The target is the secretion system C-terminal sorting domain-containing protein from a Marinimicrobia bacterium.

Target sequence: MNLKVLELFWGHYTLIPRGSGKPLAINELNSIPTSYSLNQNYPNPFNPETRIHYDLPEGGHVSLVVYDLLGRELIKLVNQYNSPGRYNILWNGNDALGNPVSSGVYIYQMKSGSFSQTKKMIISR

Starting nanobody, numbered sequentially along the chain: QVQLVESGGGLVQAEGSLRLSCLVSGDISNAIVMGWYRQAPGKQREFVARIGIFGGTDYADSVRGRFTISKDNSKKTLYLQMGSLQPEDTAVYYCRLKSADDYWGQGTQVTVSS

A model of the two together, with the target as the first chain:
């Protein structure tokens, strides 16, 4: 069954099959991924820290940014070139100035080339 | 891609009301916030109101209490209800969608006569 992410903004979403039209790689350990992905953070909810995993099938600039619910940027967790691979990024729940953000719902968004994906996470202090 | 089409502008008497609409089309799966901005002749574009994906709102002080932003998810439309309009509200009003990229509409003229 194929579901799409419809749109977070309109209060609807569906699941989208992984990949850019190529078969998914079966062996995800120690291999270059075949498609972009942004995973749900774990743990979620979290206190005080969480991890965000993403896959990069080709080298390029990666932006991974945390926003509040009004779209204000809190911190850029990644903003640099990455070679192809699998990445696991820690967020300690602090903004760019090092101050802890309050309990609530936050948005994280990845962009690399034409790929972008947005997910939400919950800090429960 | 994403298109934003504003409508509802026009000429209105002071103390009157208008409702602006912004019809959104295209893939907005990465949208974070939408809002309204305005630009009067010779001035910089300024923030008016915004609404986030879970319904939280924020307003410029100059319009708080007079303007209301809302959205209709089924119609994919953002609204700005403008009440108690004054001549200083005269401007071109722009719809904005912030996602991985920024998108703007072409604007709709609002003119408030005294």
């Amino acid at each position: 069954m194929n579901l799409k992410v419809l749109e977070l903004f309109w209060g609807h979403y569906t699941l989208i099959p992984r990949g850019s039209g190529k078969p998914l790689a079966i062996n995800e350990l120690n291999s270059i991924p075949t498609s972009y992905s942004l995973n749900q953070n774990y743990p979620n909810p979290f206190n005080p820290e969480t991890r965000i995993h993403y896959d990069l099938p080709e080298g390029g600039h990666v932006s991974l940014v945390v926003y509040d619910l009004l779209g204000r940027e809190l911190i850029k967790l990644v903003n640099q070139y990455n070679s192809p691979g699998r990445y696991n990024i820690l967020w300690n729940g602090n903004d760019a100035l090092g101050n802890p953000v309050s309990s609530g719902v936050y948005i994280y968004q990845m962009k690399s080339g034409s790929f972008s994906q947005t997910k939400k996470m919950i800090i429960s202090r | 891609q994403v298109q934003l089409v504003e409508s509802g502008g026009g000429l209105v008497q002071a103390e009157g009301s208008l409702r602006l609409s912004c019809l959104v089309s295209g893939d907005i799966s990465n949208a974070i916030v939408m809002g309204w901005y305005r630009q009067a002749p010779g001035k910089q574009r300024e923030f008016v109101a915004r609404i986030g994906i879970f319904g939280g709102t924020d307003y410029a002080d100059s319009v708080r209490g007079r303007f209301t932003i809302s959205k209709d998810n089924s119609k994919k439309t953002l609204y700005l209800q403008m009440g108690s309009l004054q001549p200083e509200d005269t401007a071109v009003y722009y719809c904005r969608l912030k996602s991985a990229d920024d998108y703007w509409g072409q604007g709709t003229q609002v003119t408030v006569s005294s």

All structures and outcomes described here are computed predictions, not experimental measurements.

## Round 1: R50Y

The predicted interaction with the target suffers in the R50Y variant. In the starting design, R50 of the binder's CDR2 lies against target L70. With tyrosine there, no reliable binding pose emerges, perhaps because a rigid ring cannot follow the leucine's surface as flexible arginine does. The starting design remains the running best.

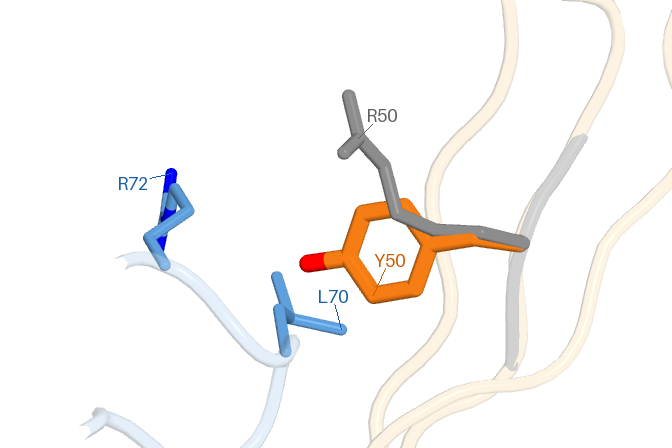
R50Y overlaid on the earlier pose, with the old side chain in gray, the new one in orange, and target L70 and R72 in blue. Only one of the repeated predictions is pictured each time, with dashes for its possible hydrogen bonds; the text counts only contacts that most of the models share.

## Round 2: I51F

With I51F, modelled binding gets much worse. I51 in CDR2 makes no steady contact with the target, so a lost contact cannot explain why the variant has no dependable pose. The larger ring may disturb the nanobody's own packing beneath the loop. Isoleucine stays.

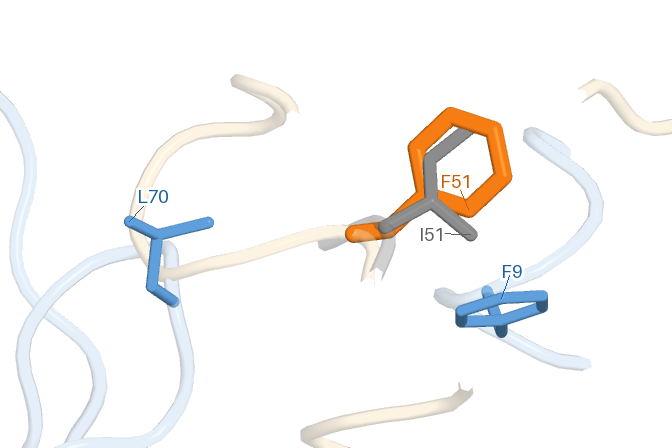
I51F overlaid on the earlier pose, with target F9 and L70.

## Round 3: N30R

When N30R is introduced into the running best, predicted binding declines. N30 in CDR1 hydrogen-bonds through its backbone to target Q109, bonds to target S116 and T118, including the latter's backbone, and rests against S116 and Q117. The arginine variant cannot be placed with confidence, and its side chain is probably too long for this close polar network. Asparagine is retained.

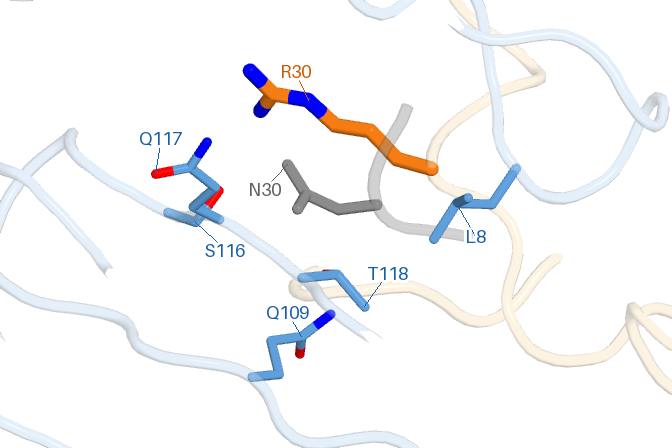
N30R overlaid on the earlier pose, with target L8, Q109, S116, Q117 and T118.

## Round 4: V33S

The binding outlook for V33S is likely neutral. V33 in CDR1 sits against target loop residues L70 and G71, whereas serine hydrogen-bonds to the backbone of L70. Binder I32 also gains contact with target Q109. These gains appear to roughly offset the lost packing, and the substitution is not adopted.

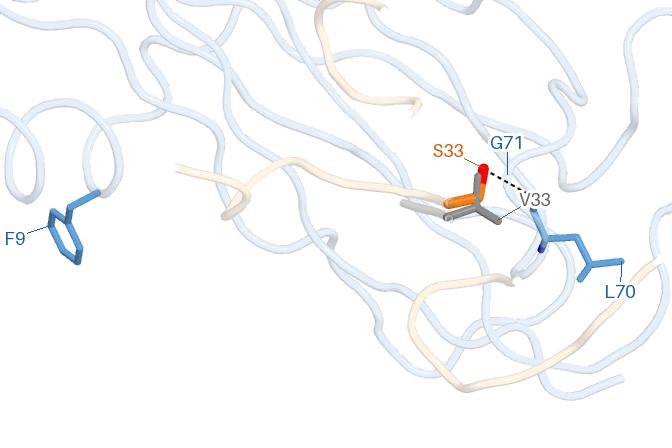
V33S beside target F9, L70 and G71.

## Round 5: I32Y

I32Y is expected to weaken binding greatly. I32 in CDR1 meets Y67 and I107, a hydrophobic patch on the target's strands. Tyrosine leaves the complex without a convincing pose, which suggests that the space suits a compact aliphatic group better than a long ring with a polar tip. The substitution is dropped.

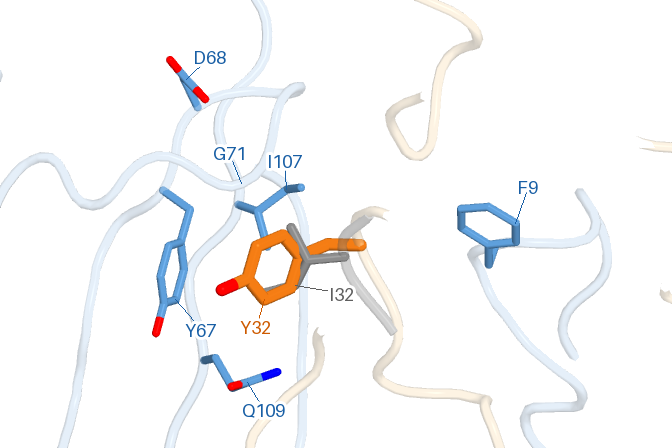
I32Y overlaid on the earlier pose, with target residues including Y67, I107 and Q109.

## Round 6: F54Y

Against the running best, F54Y is predicted to make a far better binder. F54 in CDR2 touches target L69, V105 and K120. Tyrosine keeps L69 and K120 but exchanges V105 for I107, while binder N30 gains a hydrogen bond to the backbone of target Q117. No hydrogen bond to the target appears for the new hydroxyl, so the benefit may come from a subtly different seating of the ring. F54Y is carried forward.

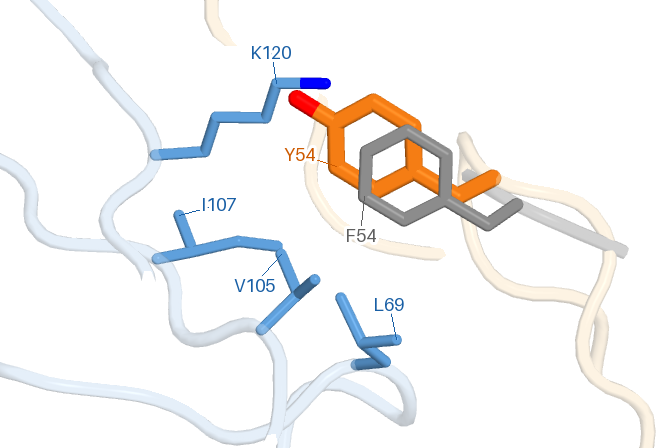
F54Y among target L69, V105, I107 and K120.

## Round 7: D58F

The computed interaction suffers badly in the D58F variant. In the running best, D58 of CDR2 rests against target L70. Phenylalanine might seem a natural partner for leucine, yet the variant finds no reliable pose, possibly because the ring crowds the area. Aspartate stays.

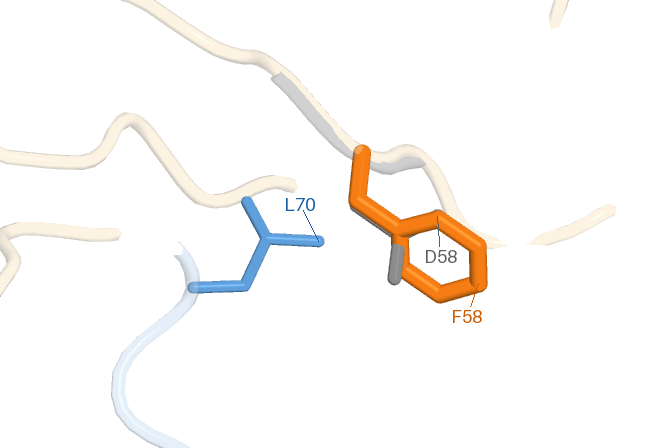
D58F overlaid on the earlier pose, with target L70.

## Round 8: Y54R

For Y54R, predicted binding gets much worse. Binder Y54 lies against target L69, I107 and K120, and with arginine the placement of the binder becomes uncertain. A plausible reading is that the substitution both removes an aromatic surface and brings a positive charge near the target lysine. Tyrosine is kept.

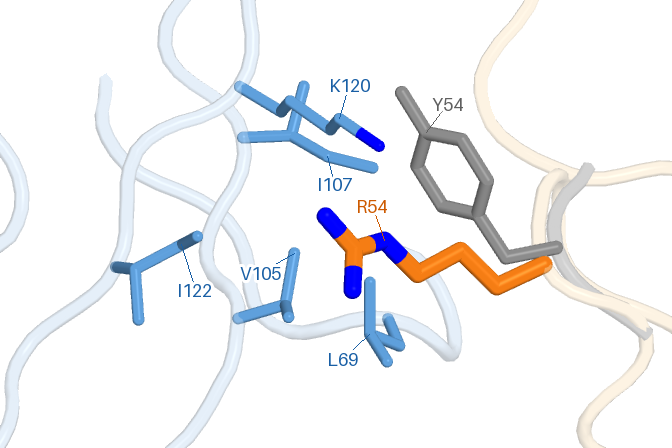
Y54R overlaid on the earlier pose, with target L69, V105, I107, K120 and I122.

## Round 9: N30S

When N30S is introduced, modelled binding declines sharply. Binder N30 now hydrogen-bonds to target Q109, S116, Q117 and T118, but the serine variant has no trustworthy pose. Although polar, serine is probably too short to stand in for an amide that can donate and accept hydrogen bonds through separate atoms. The running best is unchanged.

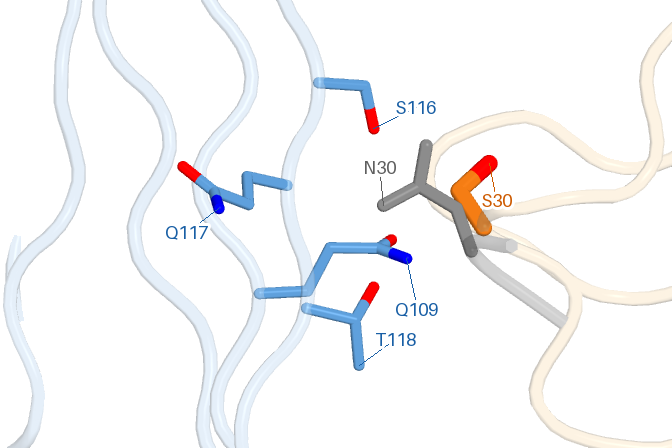
N30S with target Q109, S116, Q117 and T118.

## Round 10: D58N

The predicted outlook for D58N is strongly negative. Where binder D58 sits against target L70, asparagine only grazes it, although binder A100 gains a backbone hydrogen bond to target Q109. The two side chains are nearly the same size, so charge may matter here, perhaps in organizing CDR2. The substitution is set aside.

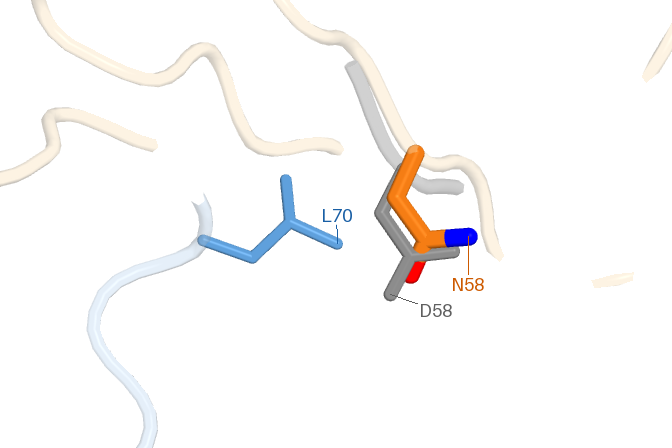
D58N next to target L70.

## Round 11: V33K

V33K is expected to weaken binding severely. Binder V33 covers target L70 and G71, and no dependable pose is found with lysine. Placing a long, charged side chain against this nonpolar loop surface probably costs too much in lost hydration. Valine stays.

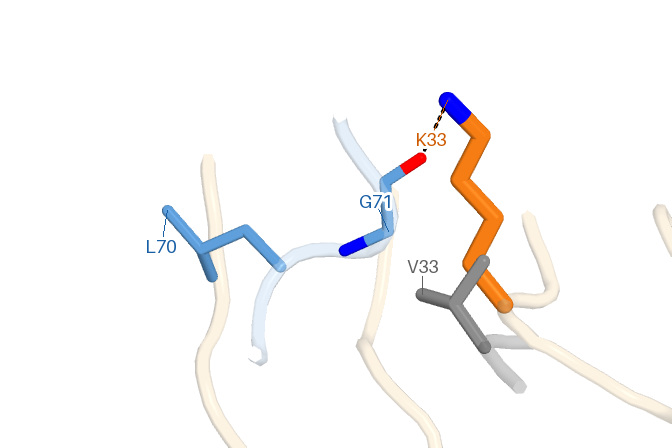
V33K beside target L70 and G71.

## Round 12: N30F

Compared with the running best, N30F is predicted to give a far poorer binder. The phenylalanine ring cannot form the hydrogen bonds that binder N30 offers the target strand from S116 to T118, and the variant's pose is uncertain. Together with arginine and serine, it points to a need for both the size and the polarity of asparagine, which is retained.

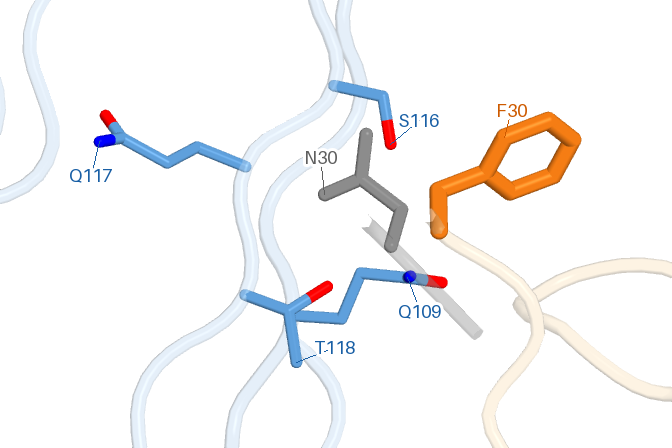
N30F with target Q109, S116, Q117 and T118.

## Round 13: S99D

The modelled interaction suffers heavily in the S99D variant. S99 in CDR3 only brushes target Q109, and aspartate makes similarly faint contact with Y67 and Q109. Binder A100 gains a backbone hydrogen bond to target Q109 and contact with K111. However, binder N30 loses its hydrogen bonds to target S116 and the Q117 backbone, and binder K98 leaves target Y67. These losses seem to outweigh the gains, and serine stays.

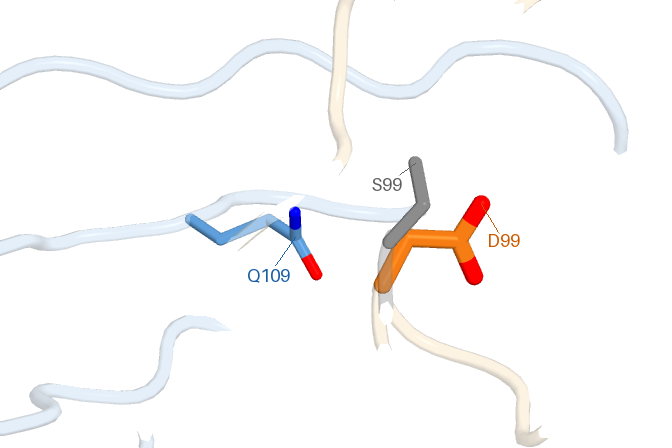
S99D near target Q109.

## Round 14: K98F

With K98F, predicted binding gets better. K98 in CDR3 leans on target Y67, and phenylalanine keeps that contact while also reaching G71. Binder A100 gains a backbone hydrogen bond to target K111. In exchange, binder D101 loses its salt bridge to K111, and binder V33 and Y54 lose touch with target G71 and L69, respectively. An aromatic partner for the target tyrosine plausibly helps repay these losses. K98F joins F54Y in the running best.

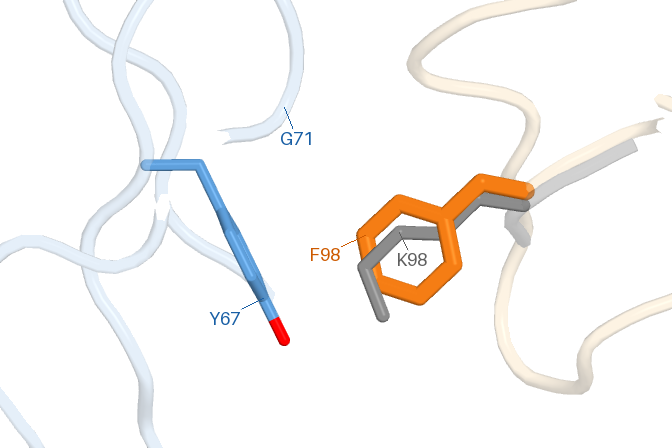
K98F with target Y67 and G71.

## Round 15: V33M

When V33M is introduced into the running best, computed binding declines. Valine and methionine at this binder position both contact target L70, and binder Y54 regains target L69, so the contacts do not explain the decline. Valine is retained.

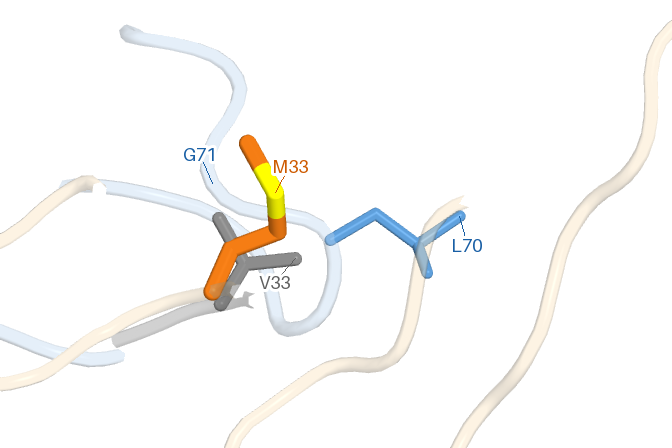
V33M beside target L70 and G71.

## Round 16: S29T

The binding outlook for S29T is likely negative. S29 in CDR1 lightly touches target T118, whereas threonine has no steady target contact. The neighbouring N30 also loses its hydrogen bond to the backbone of target Q117, suggesting that the branched side chain shifts the loop. Serine stays.

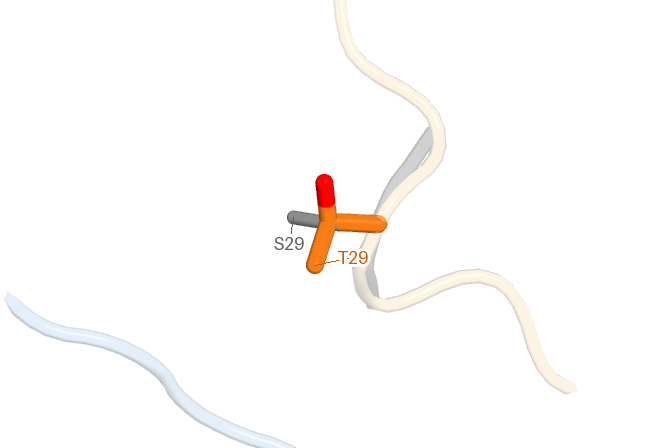
S29T, with no target residue close enough to be drawn.

## Round 17: G56A

G56A is expected to strengthen binding. G56 in CDR2 scarcely reaches target L70, but alanine settles against it. Binder V33 also recovers target G71, and binder Y54 recovers target L69. The added methyl group probably fills a small gap and may also steady the loop. G56A is carried forward with F54Y and K98F.

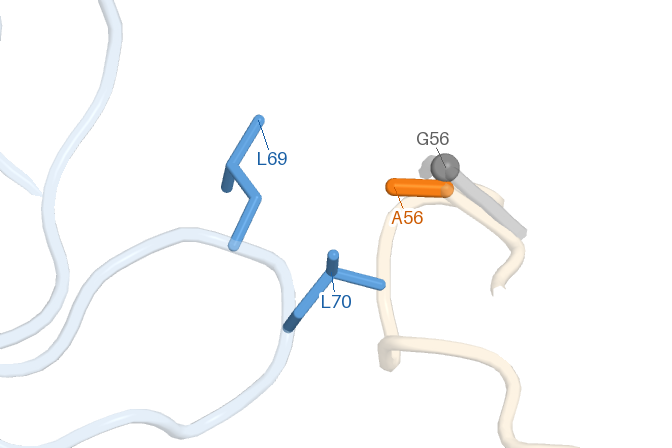
G56A with target L69 and L70.

## Round 18: V33M

Against the running best, which now contains A56, V33M is predicted to leave binding about the same. Binder V33 touches target L70 and G71, while methionine touches only L70. The same substitution is unfavorable in round 15, so its effect appears to depend on its surroundings. It offers no advantage in either setting and is not adopted.

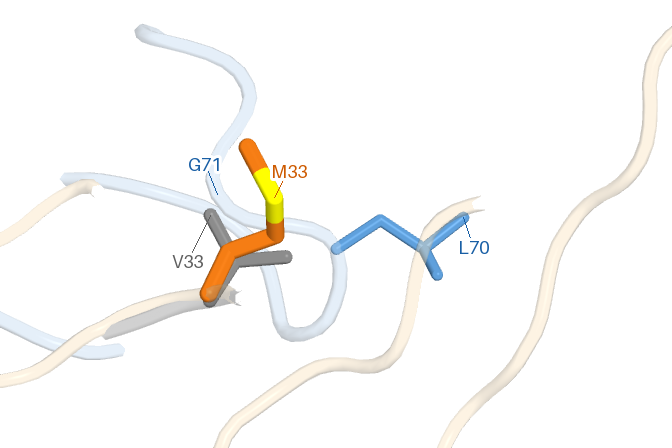
V33M with target L70 and G71.

## What the target wants from a binder

The best design overall is F54Y/G56A/K98F, which is predicted to bind far better than the starting nanobody and has a confidently modelled interface.

Final sequence: QVQLVESGGGLVQAEGSLRLSCLVSGDISNAIVMGWYRQAPGKQREFVARIGIYGATDYADSVRGRFTISKDNSKKTLYLQMGSLQPEDTAVYYCRLFSADDYWGQGTQVTVSS

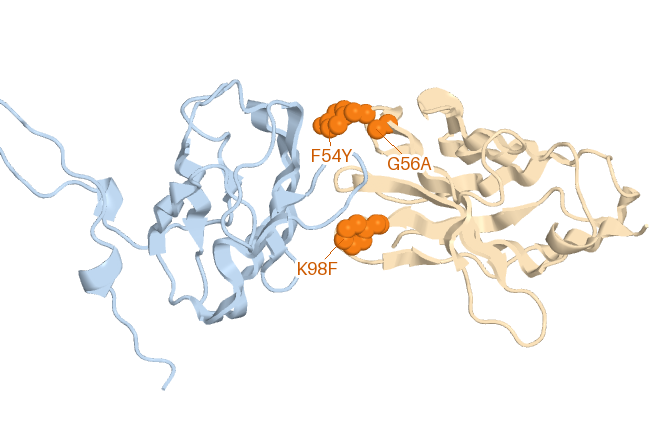
The final complex, with the target in pale blue, the binder in pale orange and the F54Y/G56A/K98F side chains as orange spheres.

The predictions favor a polar anchor beside closely fitted hydrophobic contacts. The anchor is binder N30, which hydrogen-bonds to target Q109 and the strand from S116 to T118, and none of its three replacements matches it. In the final model, CDR3 adds polar contacts to target K111 through the A100 backbone and a D101 salt bridge, which is present again.

Aromatic side chains are favored at two binder positions: tyrosine at 54, against target L69, I107 and K120, and phenylalanine at 98, against target Y67. Binder position 32 prefers isoleucine to tyrosine where it meets target Y67, I107 and Q109. Target L70 is surrounded by binder V33, R50, A56 and D58. Within this group, alanine is preferred to glycine at 56, arginine and aspartate are best left in place, and position 33 can tolerate serine or methionine in some settings, without gain.

The predictions argue against adding bulk indiscriminately: the aromatic rings tried at binder positions 30, 32, 50, 51 and 58 all fare worse. They also disfavor positive side chains at 30, 33 and 54, aspartate at 99, and even the conservative substitutions S29T and D58N. What they favor is keeping the N30 network intact while refining contacts that the binder already makes or nearly makes.